# Designing a minibinder against dihydroneopterin aldolase

How can a small helical protein grip a surface where charged side chains lie among hydrophobic ones? On the strands and loops of this site, any polar group that a binder buries gives up water and needs a new partner. The target is dihydroneopterin aldolase from Betaproteobacteria.

Target sequence: MSVRMIARGIAVEMYVGIRDFEYQTPQTVIVNVEAEAALAYRPRDIGECLDYTRMCDFVHAWKDRPHTELVETLLFDVVEFCFADARVTRVDVEILKPTVIAQADAVGVGMRVTRADYQQLRVNRSAT

Starting binder: SLAARARRLVERIERELARARRNGSSPELISLLEDQLEFAQGILLKVRNQQAALPTSSDEGEPFSESRATKRAMLRAYEKMLAQLEEMVRQN

This is the structural model for those sequences.
């Protein structure tokens, strides 16, 4: 049995993307995240292990970043933030950009990552 | 409502565009107003679509993109876009 930290709809205004206009105007980025931790778990430990306020603060700090060209970079940042707590066993993350184009309400990327996947991802990023 | 606010901006830009065309305003201003109109119409469409799609029950088991929280965040994003466009139109 596991406990999940759930943070959905975290919005931040930031510079993101590779198109010329994206360097000129900040865009809304929406983060959805769930982090799972193995249960050996008391109510007091919820705030220490699965602190969604810290997650929100982490994302909101992105407003001060220099321009981010690839949304995928943000995915890895969320995954690293969550797995910094050794009790976390799985992270699901999705990052969306709302649009006004007729074909799509938002575009984005997502990942579902276990701790084992995370260790392999770190190895692969070092080799590239 | 947010949809009503977006509709009022569309109507305002339509009136300003019609006035600019009647007055023989510069091609640059007319093009700007046309771009602003298209953007406002896009916001109106997205807001109406998102409000119609809001779930009436629990979000449990839903993909992130279908969750109530995500849909509400989308609406807030469109509100910010609308506010930015309203300010740009005011500065014309």
């Amino acid at each position: 049995m596991s406990v999940r930290m759930i943070a959905r709809g975290i919005a931040v205004e930031m510079y993101v993307g590779i198109r010329d206009f994206e360097y000129q105007t900040p865009q809304t980025v929406i983060v959805n995240v769930e982090a799972e931790a193995a249960l050996a778990y008391r109510p007091r430990d919820i705030g220490e292990c699965l602190d969604y306020t810290r997650m929100c603060d982490f994302v909101h700090a992105w407003k001060d970043r220099p321009h981010t060209e690839l949304v995928e970079t943000l995915l890895f940042d969320v995954v690293e933030f969550c797995f910094a707590d050794a009790r976390v066993t799985r992270v699901d993350v999705e990052i969306l950009k709302p649009t006004v184009i007729a074909q799509a309400d938002a575009v984005g990327v997502g990942m579902r990552v276990t701790r084992a996947d995370y260790q392999q991802l770190r190895v692969n990023r070092s080799a590239t | 409502s947010l949809a009503a606010r977006a509709r009022r901006l569309v109507e305002r830009i339509e009136r300003e565009l019609a006035r600019a065309r009647r007055n023989g305003s510069s091609p640059e201003l007319i093009s700007l107003l046309e771009d602003q109109l298209e953007f406002a119409q896009g916001i109106l469409l997205k807001v109406r679509n998102q409000q119609a799609a809001l779930p009436t029950s629990s979000d449990e088991g839903e993909p992130f993109s279908e969750s109530r929280a995500t849909k509400r965040a989308m609406l807030r994003a469109y509100e910010k876009m609308l506010a930015q466009l309203e300010e740009m139109v005011r500065q014309n």

All structures and outcomes here are computed predictions, not measurements. Each mutant is compared with the parent sequence, the best design so far, and its swaps are carried forward only where stated.

## 1. M88Q

Q: What does M88Q, in helix 3, do?

A: Predicted affinity is about the same. Neither methionine nor glutamine makes lasting contact with the target, which probably explains the tolerance.

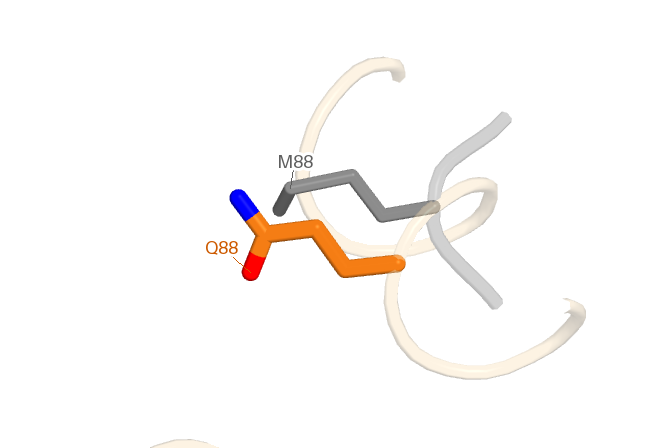
M88Q, with the old side chain gray and the new one orange; target residues, blue when present, are too distant to appear. The close-ups each come from a single predicted structure, whose polar contacts are dashed; the text goes by what most predictions agree on, which may be fewer bonds.

## 2. E62V

Q: How does the loop swap E62V fare?

A: The modelled interface is essentially unchanged. Glutamate and valine both merely graze target Arg8, so removing the negative charge breaks no established salt bridge.

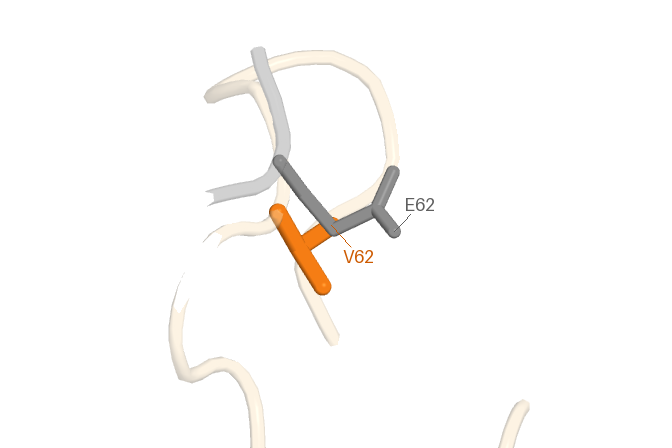
E62V, with no target residue near enough to draw.

## 3. S67N/M74E

Q: What follows from S67N/M74E, in a loop and helix 3?

A: Predicted affinity decreases. In the parent sequence, Ser67 only brushes target Arg8, while Met74 lies against target Ile30, Pro98, Asp105 and Ala106. The mutant cannot be placed reliably. A carboxylate plausibly suits this largely hydrophobic patch and its aspartate poorly, but the two swaps were not separated.

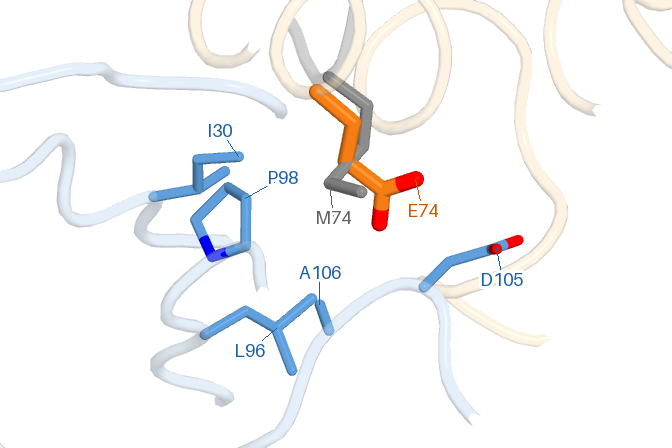
M74E beside target Ile30, Pro98, Asp105 and Ala106.

## 4. S65K/A77D

Q: What happens with S65K/A77D, which adds charges to a loop and helix 3?

A: Predicted affinity is far lower, and no dependable binding arrangement emerges. Binder Ser65 had scarcely reached target Glu94, whereas Ala77 sat against target Thr28 and Pro98. Burying aspartate in that snug spot may be costly, though the lysine could contribute.

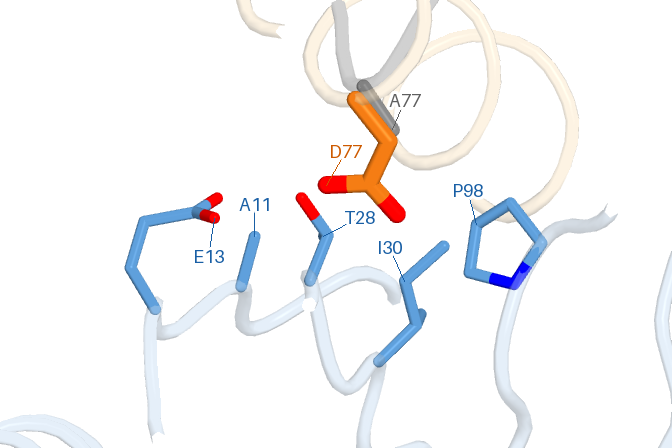
A77D overlaid on the parent's pose, near target Thr28, Ile30 and Pro98.

## 5. M74W

Q: What is the effect of M74W, in helix 3?

A: This swap is predicted to impair binding. Methionine fitted against target Ile30, Pro98, Asp105 and Ala106, but with tryptophan the binder's placement becomes uncertain. Hydrophobicity alone seems insufficient, perhaps because a bulky, rigid ring cannot follow the surface as a flexible chain does.

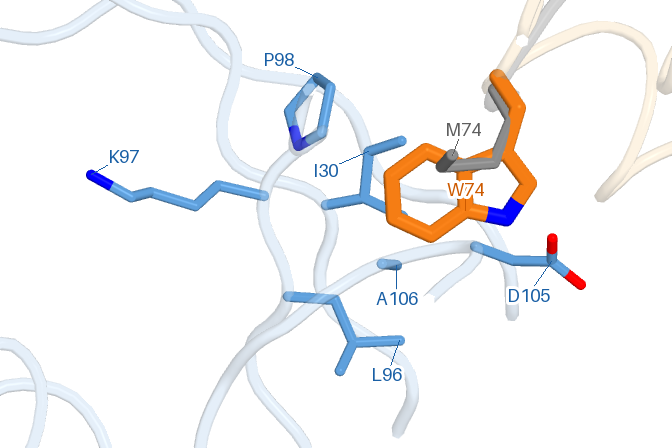
M74W among target Ile30, Leu96, Pro98 and Asp105.

## 6. F39M

Q: How does F39M, in helix 2, compare?

A: Predicted affinity holds roughly steady. Phenylalanine rested on target Val100, while methionine only skims target Ile101, and binder Phe64 loses contact with target Arg8. In this parent sequence, those contacts appear dispensable.

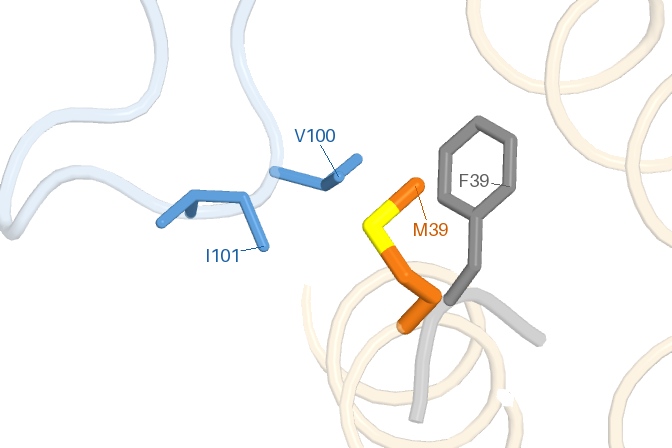
F39M near target Val100 and Ile101.

## 7. F64M

Q: What comes of the loop swap F64M?

A: The modelled interface improves, and F64M is carried forward. Methionine retains phenylalanine's contacts with target Asn32, Val33, Glu34, Asp92 and Glu94, giving up Arg8 and Val93. The backbone of binder Ser65 gains a hydrogen bond to target Glu94. A more flexible side chain may let the loop settle against the strands.

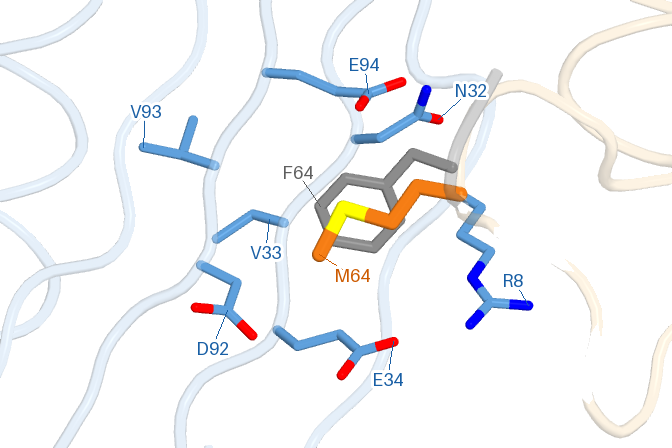
F64M against target Asn32, Val33, Glu34, Asp92 and Glu94.

## 8. I43A/N49R

Q: What does I43A/N49R, within helix 2, do?

A: The mutant is expected to be a much stronger binder and becomes the parent sequence. Binder Arg49 forms a salt bridge with target Asp105, where asparagine had no stable contact. Ala43 gives up isoleucine's faint touch on target Val100.

Elsewhere, binder Glu38 and Phe39 gain contact with target Ala102, and Glu38 hydrogen-bonds to target Gln103. Binder Lys46 loses its packing against target Val100 and its salt bridge to Asp105, while binder Tyr78 loses a hydrogen bond to the target Thr99 backbone. Arginine's reach and alanine's small size could both help reseat the helix, so neither gets sole credit.

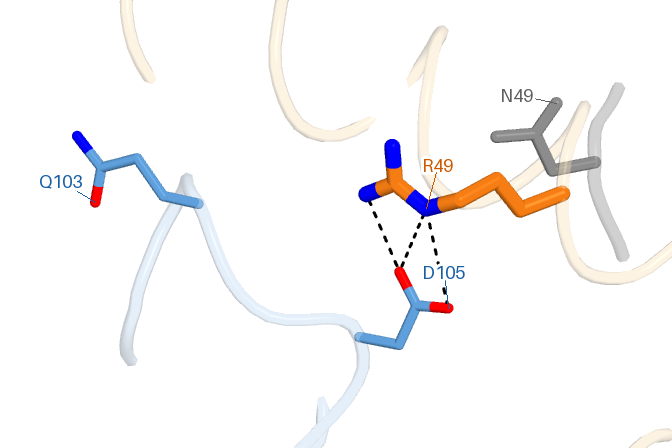
N49R with target Gln103 and Asp105.

## 9. M74A

Q: How does M74A, in helix 3, fare?

A: Predicted affinity is lower. Alanine hardly reaches target Ile30 and Pro98 and loses methionine's contacts with Asp105 and Ala106. Binder Gln50 also loses its hydrogen bond to target Asp105, although binder Tyr78 gains contact with target Thr99. Together with the glutamate and tryptophan mutants, this suggests a need for a medium-sized, nonpolar side chain.

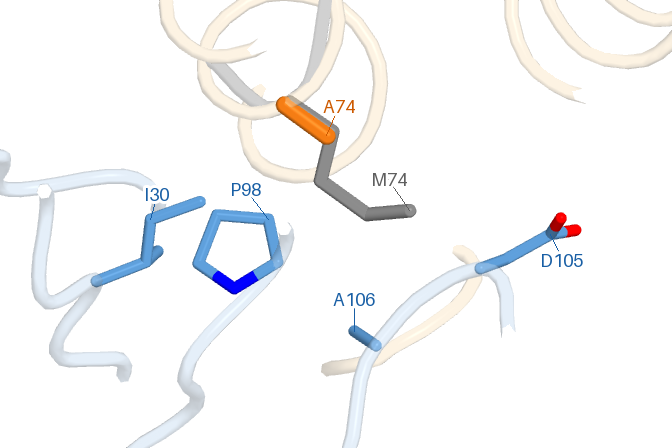
M74A facing target Ile30, Pro98, Asp105 and Ala106.

## 10. F39L

Q: What follows from F39L, in helix 2?

A: The modelled interface deteriorates. Binder Phe39 now lies against both target Val100 and Ala102, and leucine keeps neither contact. Methionine was tolerated before the Ala102 contact appeared, so the ring may matter more in this parent sequence, or branched leucine may simply fit less well.

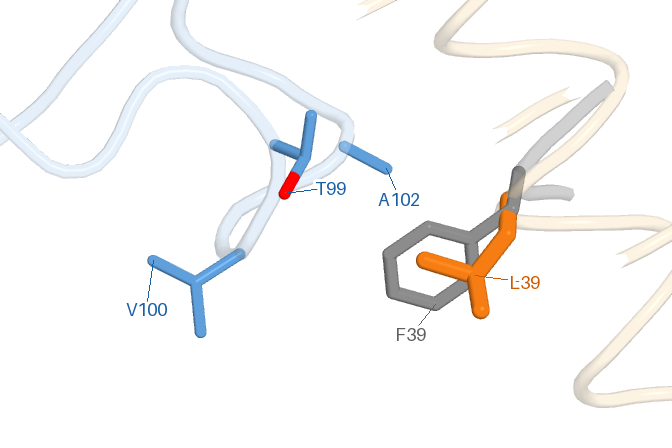
F39L beside target Thr99, Val100 and Ala102.

## 11. M64E

Q: What is the effect of the loop swap M64E?

A: This mutant is expected to be a weaker binder. Glutamate abandons methionine's contacts on the strands, possibly repelled by target Glu34, Asp92 and Glu94, and binder Ser65 loses its backbone hydrogen bond. New links do not compensate: binder Glu66 forms a salt bridge with target Arg8, and binder Gln84 hydrogen-bonds to the target Pro26 backbone.

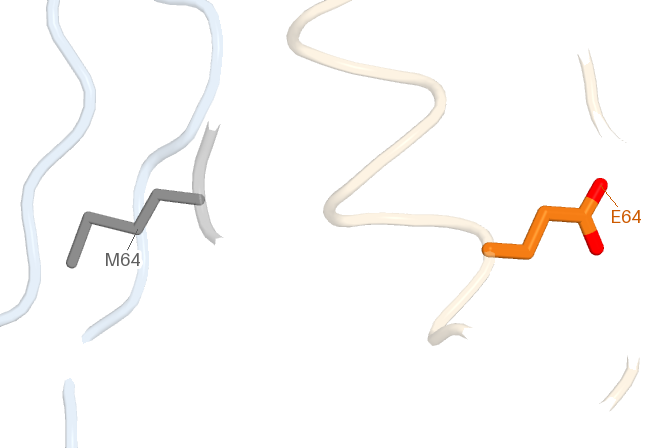
M64E, with the old binder overlaid on the new pose and no target residue within drawing range.

## 12. Q84M

Q: What happens with Q84M, in helix 3?

A: Predicted affinity decreases sharply. Glutamine lightly touched target Thr25 and Pro26, while methionine settles against Thr25. Binder Lys46 gains contacts with target Thr99, Val100 and Ala102, but binder Glu38 and Phe39 lose target Ala102, and Glu38 loses its bond to target Gln103. A local gain may thus disturb another helix.

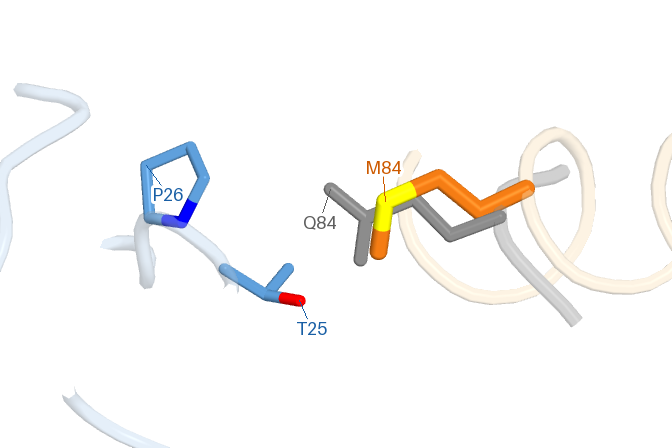
Q84M next to target Thr25 and Pro26.

## 13. K71R

Q: How does K71R, in helix 3, compare?

A: Predicted affinity is higher, and K71R joins the parent sequence. Neither lysine nor arginine engages the target consistently. The backbone of binder Asp59 gains a hydrogen bond to target Arg8, while binder Met74 loses contact with target Asp105. These indirect changes do not clearly explain the gain.

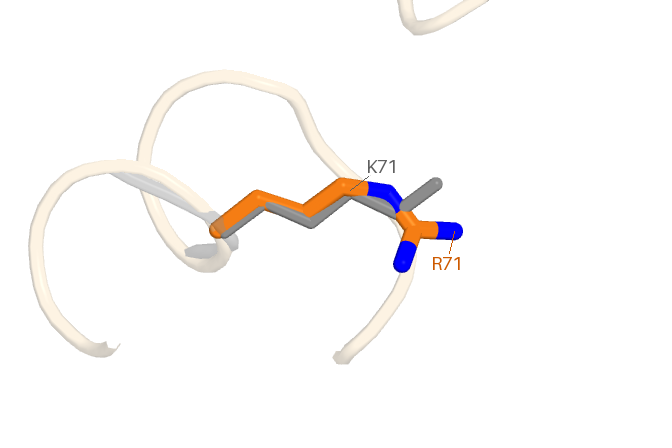
K71R, with no target residue close enough to show.

## 14. N23R

Q: What does N23R, in helix 1, do?

A: The modelled interface stays much the same. Neither side chain holds on to the target, so the added charge has no evident partner there.

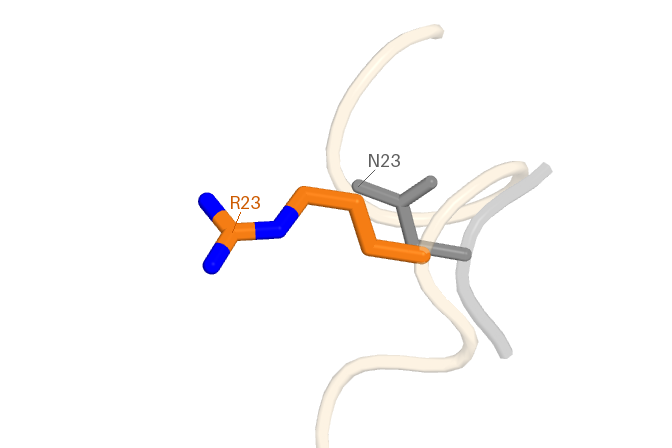
N23R, too far from the target for its residues to appear.

## 15. D59S

Q: What comes of the loop swap D59S?

A: Predicted affinity hardly changes. The backbone hydrogen bond from binder Asp59 to target Arg8 gives way to a glancing contact. That bond therefore seems an unlikely explanation for the benefit of K71R.

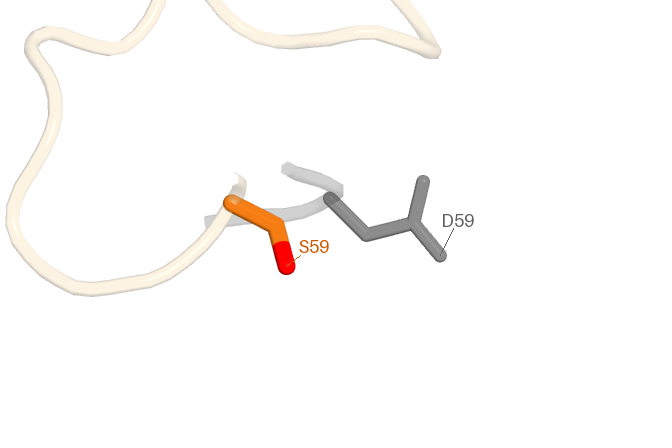
D59S, with the old binder superimposed on the new pose and no target residue near enough to draw.

## 16. Y78W

Q: What follows from Y78W, in helix 3?

A: The swap is predicted to impair binding severely. Tyrosine rested on target Pro98 and hydrogen-bonded to the Asp105 backbone. Tryptophan touches both residues but bonds to the Pro98 backbone instead, and binder Asp59 loses its bond to target Arg8. The larger ring probably cannot reproduce the geometry of tyrosine's hydroxyl.

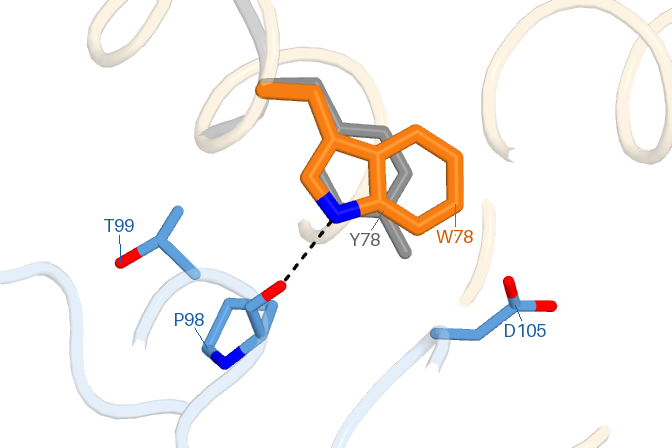
Y78W with target Pro98, Thr99 and Asp105.

## 17. K46W

Q: How does K46W, in helix 2, fare?

A: The modelled interface deteriorates greatly. Lysine donated hydrogen bonds to the backbone of target Pro98, Ile101 and Ala104, whereas tryptophan lies against target Asp105 and bonds to its backbone. The binder shifts: its Asp35 meets target Arg19 and Phe21, its Glu38 and Phe39 leave target Ala102, and the bond to target Gln103 breaks. An indole's lone NH apparently cannot replace an ammonium group that bonds in several directions.

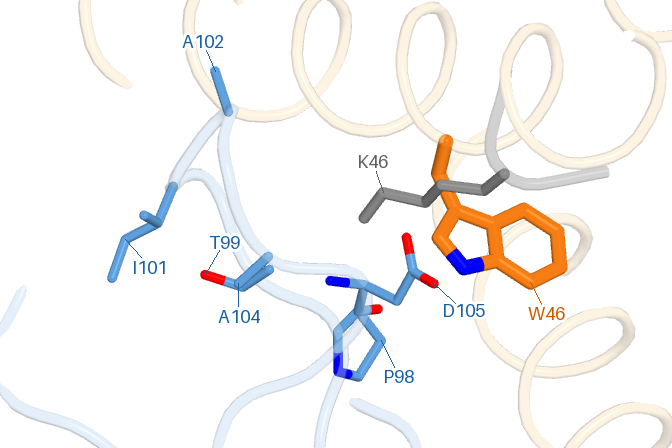
K46W beside target Pro98, Ile101, Ala104 and Asp105.

## What this target wants

The best design combines I43A/N49R/F64M/K71R. Its interface is confidently modelled, and its predicted affinity is far higher than that of the starting binder.

Final binder: SLAARARRLVERIERELARARRNGSSPELISLLEDQLEFAQGALLKVRRQQAALPTSSDEGEPMSESRATRRAMLRAYEKMLAQLEEMVRQN

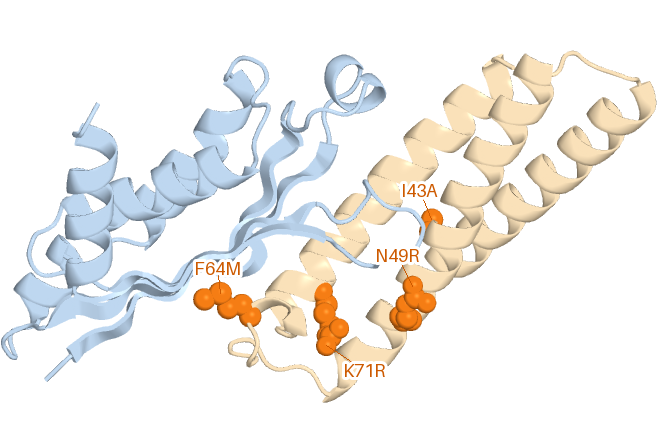
The final complex, with the target pale blue, the binder pale orange and side chains that differ from the start as orange spheres.

Along the target loop from Pro98 to Asp105, the predictions favor binder Lys46 and Tyr78 for hydrogen bonds to the backbone, Phe39 against target Val100 and Ala102, and Glu38 beside target Gln103. They also favor Arg49, paired with target Asp105, together with a small Ala43.

Around target Thr28, Ile30 and Pro98, they favor nonpolar binder side chains of matching size: flexible Met74 and probably small Ala77. Uncharged Met64 suits the acidic strand surface, and Arg71 is preferred for reasons that remain unclear.

The predictions argue against tryptophan at binder positions 46, 74 and 78, alanine at 74, leucine at 39 and methionine at 84. Negative charge is disfavored at 64 and, judging only from paired swaps, at 74 and 77. A new contact should always be weighed against those it displaces.